Mutations in a nanobody designed against a Methanomicrobiales TPR repeat-containing protein

The target is a TPR repeat-containing protein from Methanomicrobiales.

Target sequence: MGRSRKKSDDWLNEAVTLLENGDYSGALSILNKSLELNPMSADAWNNKGFVLDELGRSEEALQCYDQVLKLRPDDAGAWNSRGLALCALDRFEEALQCYDQVLELRPDDADAWNNMGAVLDELDRFEEALQCYDRVLKLDPDDMAAWHNKSVTLDKLGRSEEAARCYSRALELCAAGKLDYRQG

Starting nanobody, numbered sequentially like the target: EVQLVESGGGLVQPGGSLRLSCAASGSIFRGEIQAWYRQAPGKGRELVAGILNPIFKVYADSVKGRFTISRDNAKNTLYLQMNSLRPEDTAVYYCAFVSINRFSPRVEIYWGQGTLVTVSS

Structure prediction before any mutation:
């Protein structure tokens, strides 16, 4: 037990180094070896899920995140990762359940509120999506993406004047340079 | 990588018209937002018009009824028809294409180089 855990931890550390260098295929190979020796390593499962997501293998990544959550059921990061993998697979009802768990653990997570709103919009649950975007805007009134997402959902509801005001607000934030973080 | 090329600026008399074009090149842009902005001398950049779809358009109060934004998705080109031009419309006009990733949102803004519109006084 002790020798197998130590060797598994050494491989996990090697895999992290490979990830930092962008060698996802190499990292995946080492993570599989680490998990053969210690299948109870939530960190190894989580890293494998991340690597698989980067390789576009979302269904396999989902299985890894399920293992993380079996070992650590209150890991908000793993719930969020599971939700994103499900969205990539167009499994929106299941993704919604994942974001419910994130918000239960971290009620003021603006990204989780936004992601929940986007999932609800995909499910045509527009009034609920608006409530999520309003929560994002309560946390950050200058969130351009939330104003934009709210405008799209309002337009789908036929609330055109409200949609136009939200859209104008998003565009004004763009002009003011409040989102200079990511200019092309 | 998206590259934006504006055209159609120039010198015009008050009451005249111009049509600005903004062609996106490189790859097909699939973003959600296309808009025109302007910057007059000594002032900040301001929104002129934005378009989400053919019926969902917004305009600054100062240009409502005089300017019309439109786009041709097949040509990946954004237009601004400017009628009844006034000296206060004198500015450098910029097109912007904005991509928003809906999940874990990231905003990417692509700006054109600008085209000068001068309305003589």
């Amino acid at each position: 037990m002790g020798r197998s855990r130590k060797k598994s931890d050494d491989w996990l550390n090697e895999a992290v180094t490979l990830l930092e260098n962008g060698d996802y295929s190499g990292a995946l190979s080492i993570l599989n070896k680490s998990l053969e020796l210690n299948p109870m390593s939530a960190d190894a499962w989580n890293n494998k899920g991340f690597v698989l997501d980067e390789l576009g293998r979302s269904e396999e990544a989902l299985q890894c995140y399920d293992q993380v959550l079996k070992l650590r059921p209150d890991d908000a990061g793993a719930w969020n990762s599971r939700g994103l993998a499900l969205c990539a697979l167009d499994r929106f009802e299941e993704a919604l359940q994942c974001y419910d768990q994130v918000l239960e653990l971290r009620p003021d997570d603006a990204d989780a509120w936004n992601n929940m709103g986007a999932v609800l919009d995909e499910l045509d649950r527009f009034e609920e999506a608006l409530q999520c975007y309003d929560r994002v805007l309560k946390l950050d009134p200058d969130d351009m993406a939330a104003w934009h997402n709210k405008s799209v959902t309002l337009d789908k509801l036929g609330r055109s004047e409200e949609a136009a005001r939200c859209y104008s607000r998003a565009l004004e934030l763009c002009a003011a340079g409040k989102l200079d973080y990511r200019q092309g | 990588e998206v590259q934006l090329v504006e055209s159609g600026g120039g010198l015009v008399q008050p009451g005249g018209s111009l049509r600005l074009s903004c062609a996106a090149s490189g790859s097909i842009f699939r973003g959600e937002i296309q808009a025109w902005y302007r910057q007059a001398p000594g002032k900040g950049r301001e929104l002129v018009a934005g378009i989400l779809n053919p019926i969902f358009k917004v305009y600054a109060d100062s240009v409502k009824g005089r300017f019309t934004i439109s786009r041709d998705n097949a040509k990946n080109t954004l237009y601004l028809q400017m009628n009844s031009l006034r000296p206060e419309d004198t500015a450098v006009y910029y097109c912007a294409f904005v991509s928003i990733n809906r999940f874990s949102p990231r905003v990417e803004i692509y700006w054109g180089q600008g085209t000068l519109v001068t309305v003589s006084s």

All structures and binding outcomes are computed predictions, not measurements.

Against the target, the variant with I33→P in CDR1 and F56→Y in CDR2 is predicted to perform worse than the starting design. P33 loses the isoleucine's packing against target L171, while Y56 gains a hydrogen bond to target D155 but no longer rests on Y167. Lost nonpolar contact may outweigh the new bond, although neither mutation is isolated.

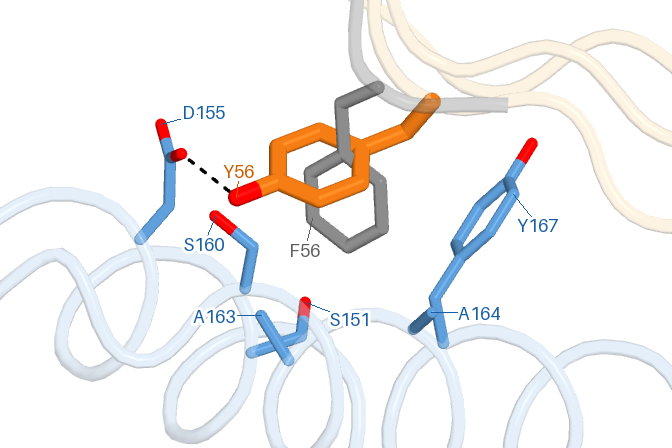
Binder F56→Y is shown with the old side chain in gray, the new in orange, and target residues including D155 and Y167 in blue. Throughout, dashed lines are the polar contacts of just the one model drawn; some don't hold up in repeat predictions, and the text doesn't count them.

Following R102→K in CDR3, the target is expected to be bound about as well as by the starting design. Lysine keeps the salt bridge to target E122 and adds one to D121, but lies near the target's positive K156, which may offset the gain.

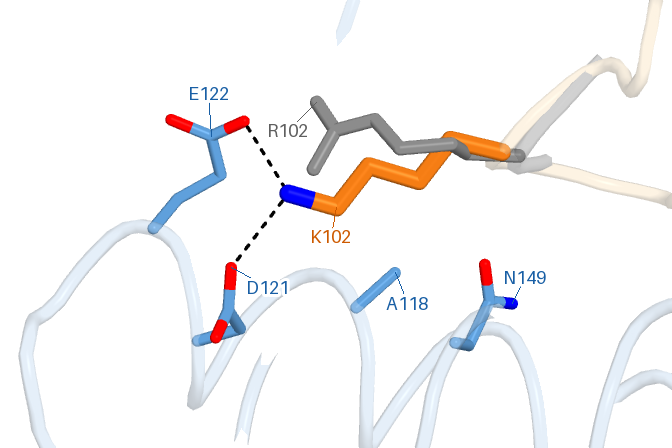
Binder R102→K is shown with target A118, D121, E122 and N149.

I33→N improves predicted binding. Isoleucine lies against target H148, Y167 and L171, whereas asparagine hydrogen-bonds to H148 and Y167. A compact amide probably suits the polar groups on these rings better than a hydrocarbon does. This variant becomes the current lead.

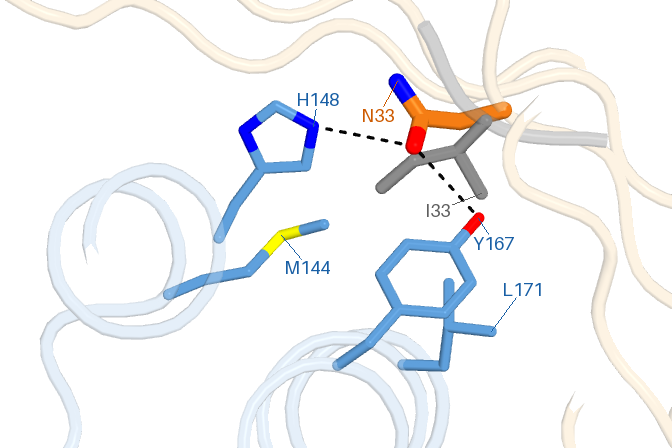
Binder I33→N is shown with target M144, H148, Y167 and L171.

The form combining I55→T in CDR2 with I109→T in CDR3 is predicted to outperform the current lead. T55 gives up the isoleucine's contact with target D155, and T109 still touches target C174. Removing a hydrophobic group from beside an aspartate may help, but the contributions cannot be separated. Both mutations join N33 in the current lead.

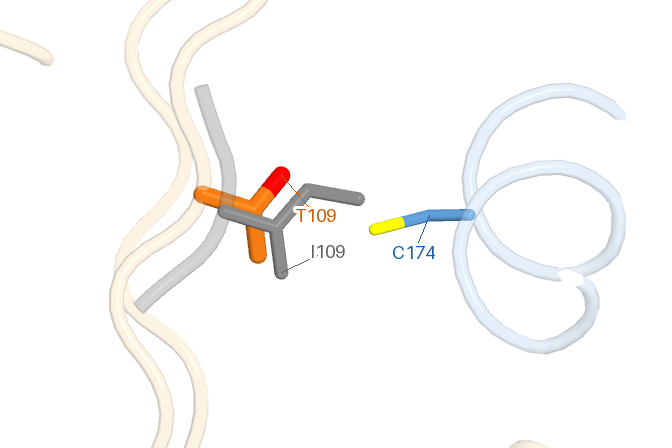
Binder I109→T is shown with target C174.

With F56→L, the target is bound about as well as by the current lead in the prediction. Leucine retains packing with target D155, A163 and A164 but not S151 or Y167. A new hydrogen bond from binder N53 to target D155 may compensate. The current lead keeps F56.

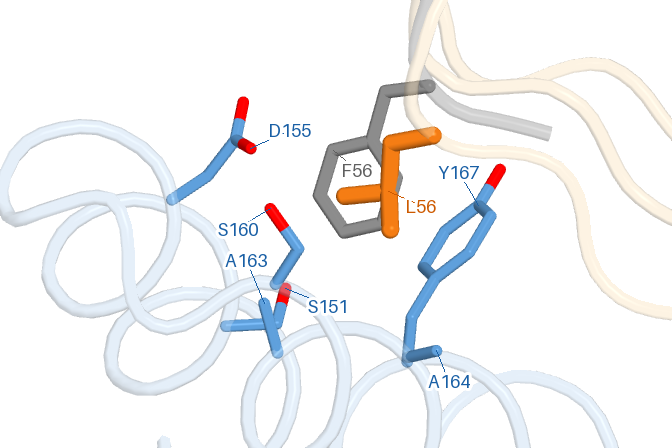
Binder F56→L is shown with target residues including D155, A163, A164 and Y167.

R102→K, now made in the current lead, leaves predicted binding essentially unchanged and is not retained. Both residues form salt bridges with target D121 and E122, although lysine loses a hydrogen bond to the target's A118 backbone. The positive charge seems to matter more than the group carrying it.

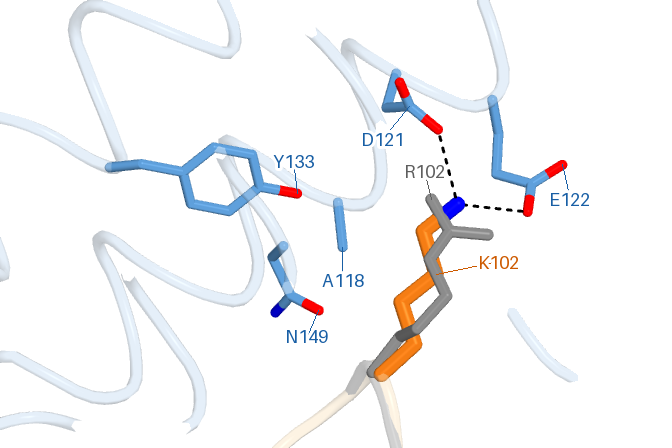
Binder R102→K is shown with target A118, D121, E122, Y133 and N149.

The I100→V form, altered in CDR3, is predicted to perform on a par with the current lead and is not adopted. Valine still meets target A145 and H148, suggesting that a smaller branched side chain suffices. Nearby, binder F103 and S104 lose some contact with target N115 at no evident cost.

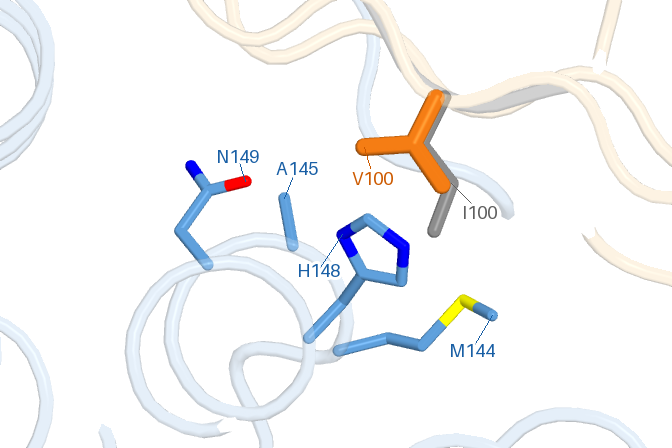
Binder I100→V is shown with target M144, A145, H148 and N149.

Following V58→Q in CDR2, the target is expected to be bound far worse than by the current lead. Glutamine touches target A164 and Y167 as valine does, but binder L47 loses contact with target E172, and binder S104 loses its hydrogen bonds to target N115. A longer, polar side chain may fit this largely nonpolar patch poorly and shift the wider interface.

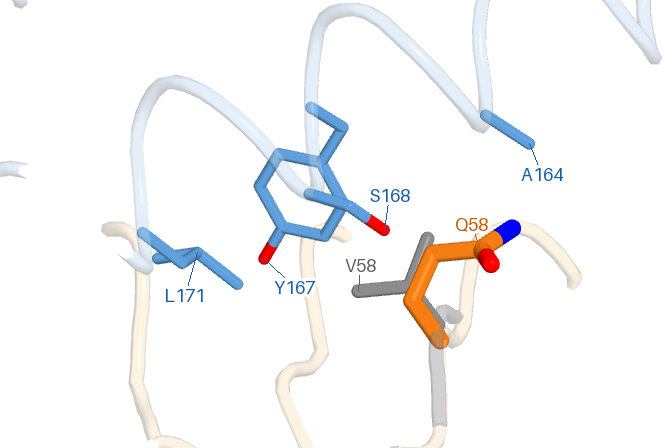
Binder V58→Q is shown with target A164, Y167, S168 and L171.

Together, G50→Y and F56→L in CDR2 render predicted binding far weaker. In the current lead, G50 only grazes target Y167 and L171. The variant cannot be placed reliably on the target, so its contacts are unknown. Because F56→L alone is tolerated, the likely cause is a tyrosine too bulky for the space around the glycine.

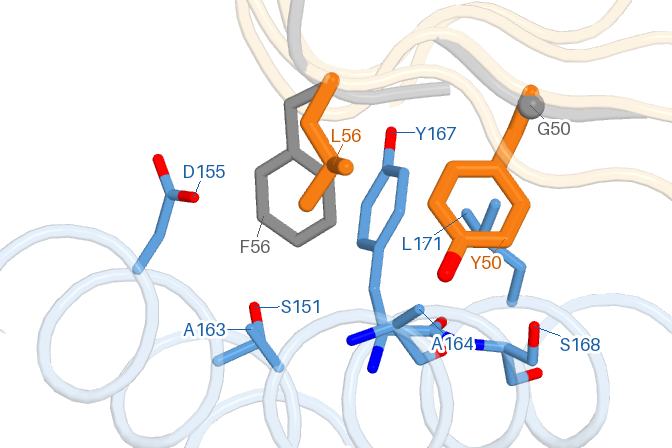
Binder G50→Y and F56→L are laid onto the earlier design's pose, with target residues including A164, Y167 and L171.

Against the target, the V98→I form is computed to match the current lead, which keeps its valine. This CDR3 residue goes from brushing target M144 and C174 to packing against C174, while binder L52 loses its backbone hydrogen bond to target Y167. The changes may roughly cancel.

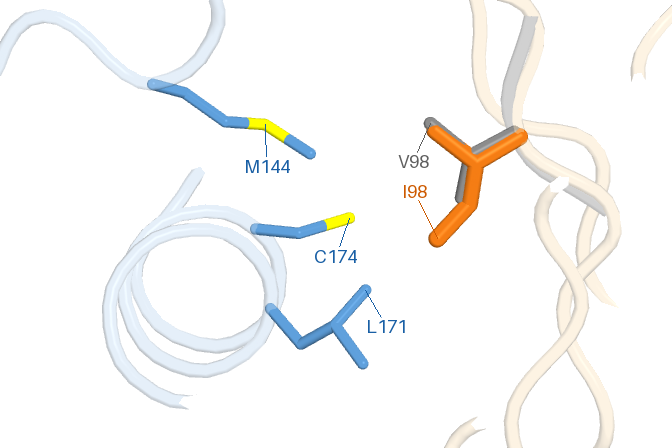
Binder V98→I is shown with target M144, L171 and C174.

When F56→L and I100→V are combined, the target is expected to be bound about as well as by the current lead. L56 again loses target S151 and Y167 as binder N53 bonds to target D155, and V100 stays against target A145 and H148. The smaller hydrophobic residues appear adequate even together, but are not carried forward.

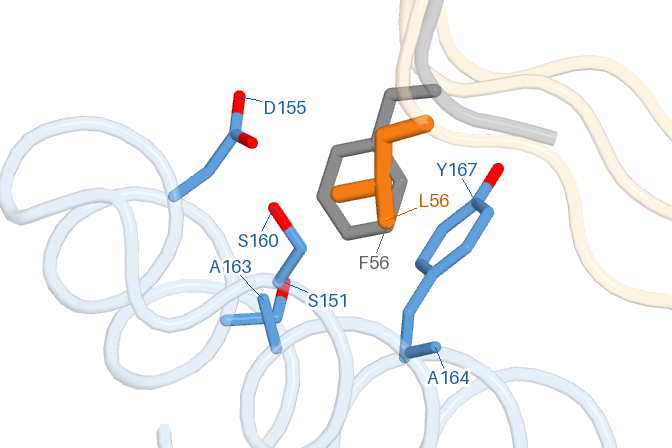
Binder F56→L is shown with target residues including S151, D155, A164 and Y167.

Pairing I51→F with F56→Y in CDR2 sharply lowers predicted affinity. F51 preserves the backbone hydrogen bond to target Y167. Y56 bonds to the backbone of target S160 and A164 but loses packing with S151 and D155, and the binder's CDR3 loses some contact with target N115 and A118. Added bulk at either position may displace the binder, but neither can be singled out.

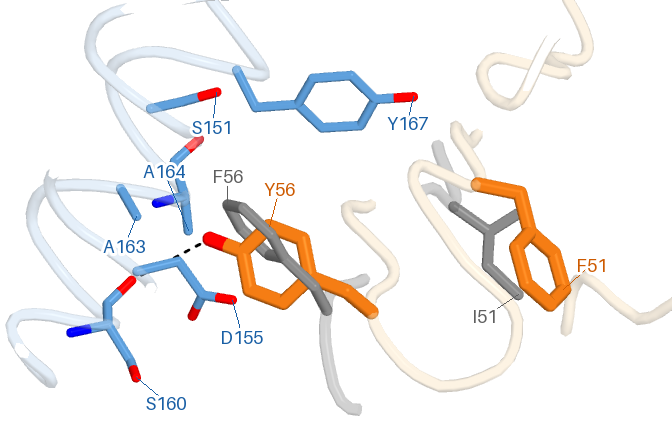
Binder I51→F and F56→Y are shown with target residues including S160, A164 and Y167.

The variant with L52→V in CDR2 and S104→P in CDR3 is predicted to perform far worse than the current lead. V52 still touches target Y167 but lacks the backbone hydrogen bond to it. Proline, with neither a hydroxyl nor a backbone NH, keeps contact with target L84 but loses serine's bonds to N115. Binder R102 also loses its backbone bond to target N114. Together, these losses plausibly explain the decline.

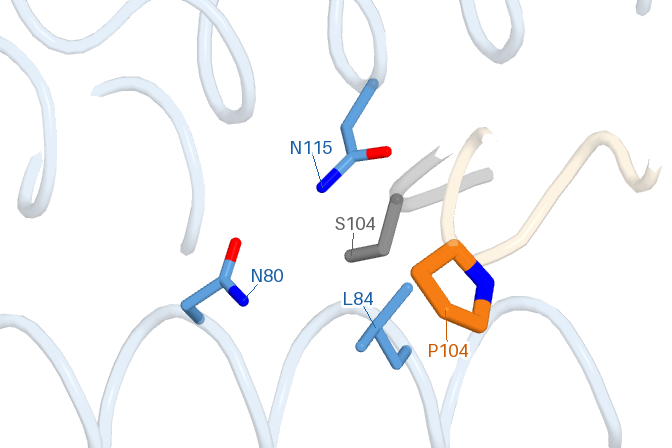
Binder S104→P is shown with target N80, L84 and N115.

Following R102→N and S104→D, the target is expected to be bound worse than by the current lead. Neutral N102 keeps the backbone hydrogen bond to target N114 but cannot form salt bridges with D121 and E122. D104 only skims target N115, to which serine hydrogen-bonds. A more negative loop probably suits this acidic region poorly, though each mutation's share is unknown.

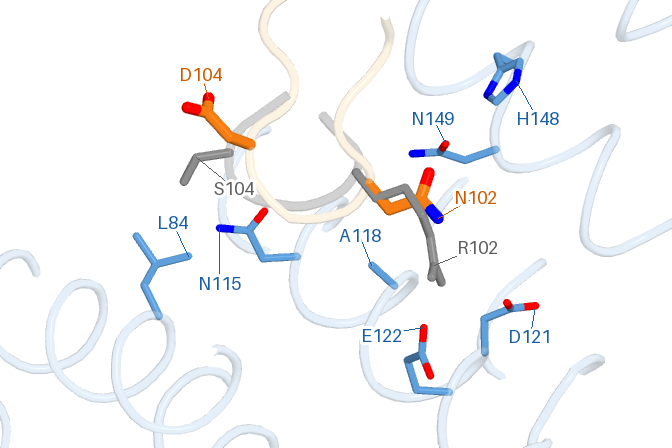
Binder R102→N and S104→D are shown with target residues including N115, D121 and E122.

N33→Q in CDR1 with P105→L in CDR3 weakens predicted binding. Q33 keeps the hydrogen bond to target H148 but merely lies against Y167. L105 stays on target N114, leaves A145 and reaches A110, D111, V136 and D143. The longer amide may be less well positioned, and leucine may be ill suited to its acidic neighbors, but these effects are not separated.

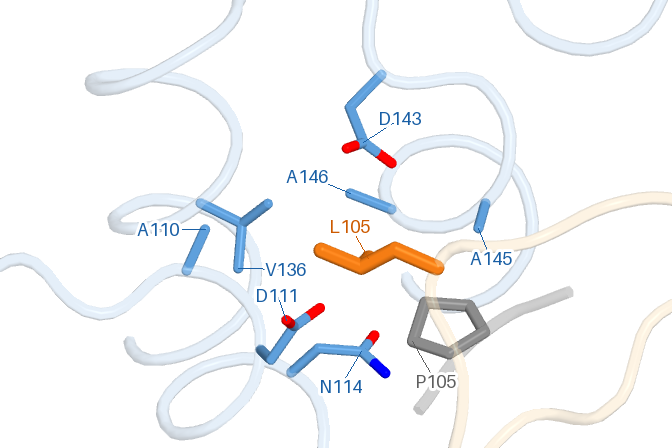
Binder P105→L is shown with target residues including D111, N114, D143 and A145.

The G31→I form, altered in CDR1, is computed to perform on a par with the current lead and is not kept. Neither residue makes lasting contact with the target, which probably explains the tolerance, although binder L52 loses its backbone bond to target Y167.

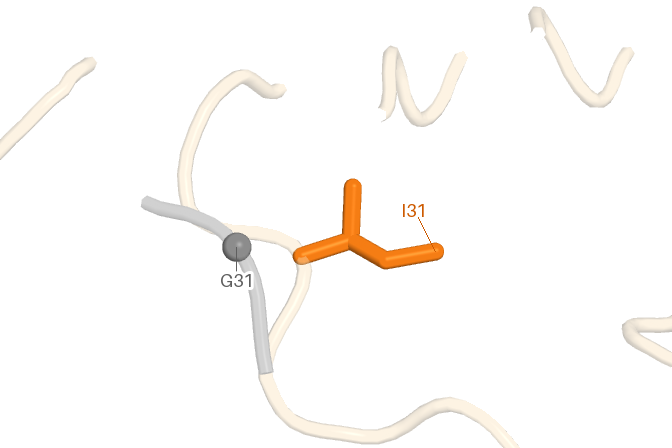
Binder G31→I is shown with no target residue close enough to draw.

After N33→Y, the target is predicted to be bound far worse than by the current lead. Tyrosine hydrogen-bonds to target H148 and presses against H148, Y167, A170 and L171, but lacks asparagine's bond to Y167. Binder F56 also loses contact with target S151, and binder S104 a hydrogen bond to target N115. The large ring may gain local packing at the expense of the overall fit.

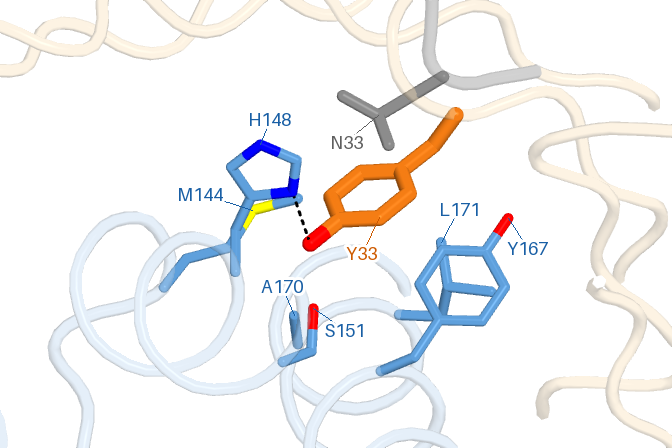
Binder N33→Y is shown with target residues including H148, Y167, A170 and L171.

The best design overall carries I33→N, I55→T and I109→T. It is predicted to bind better than the starting design, and its interface is modeled with confidence.

Final sequence: EVQLVESGGGLVQPGGSLRLSCAASGSIFRGENQAWYRQAPGKGRELVAGILNPTFKVYADSVKGRFTISRDNAKNTLYLQMNSLRPEDTAVYYCAFVSINRFSPRVETYWGQGTLVTVSS

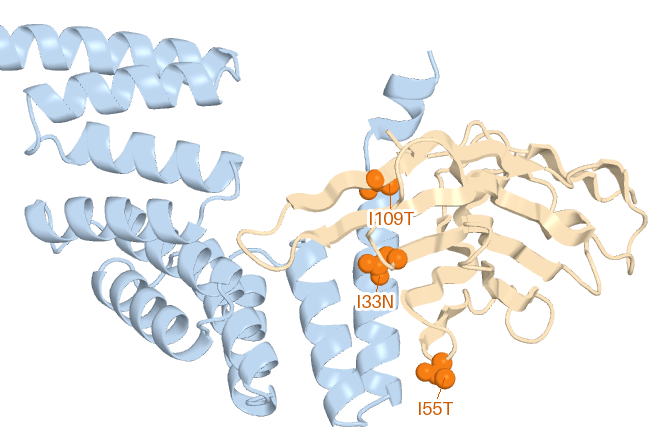
The final complex is shown with the target in pale blue, the binder in pale orange and the side chains that differ from the start as orange spheres.

The predictions favor a binder that surrounds target Y167 without crowding it. This means a compact polar residue at binder position 33, where asparagine bonds to target H148 and Y167, backbone hydrogen bonds from binder I51 and L52, a small hydrophobic residue at 58, and phenylalanine or leucine at 56. Framework residues Y37, L47 and W111 contact the target's L171 to A175 stretch but remain untested. Threonines at binder positions 55 and 109 are favored as a pair.

In CDR3, the predictions favor arginine or lysine at 102 facing target D121 and E122, serine at 104 bonding to target N115, and isoleucine or valine at 100, with binder F103 and P105 supplying packing. They disfavor tyrosine at 33, glutamine at 58 and probably bulk at 50. Proline or glutamine at 33, F51, V52, Y56, N102, proline or aspartate at 104, and L105 also warrant caution in the binder, although each appears only in double mutants with weaker predicted binding.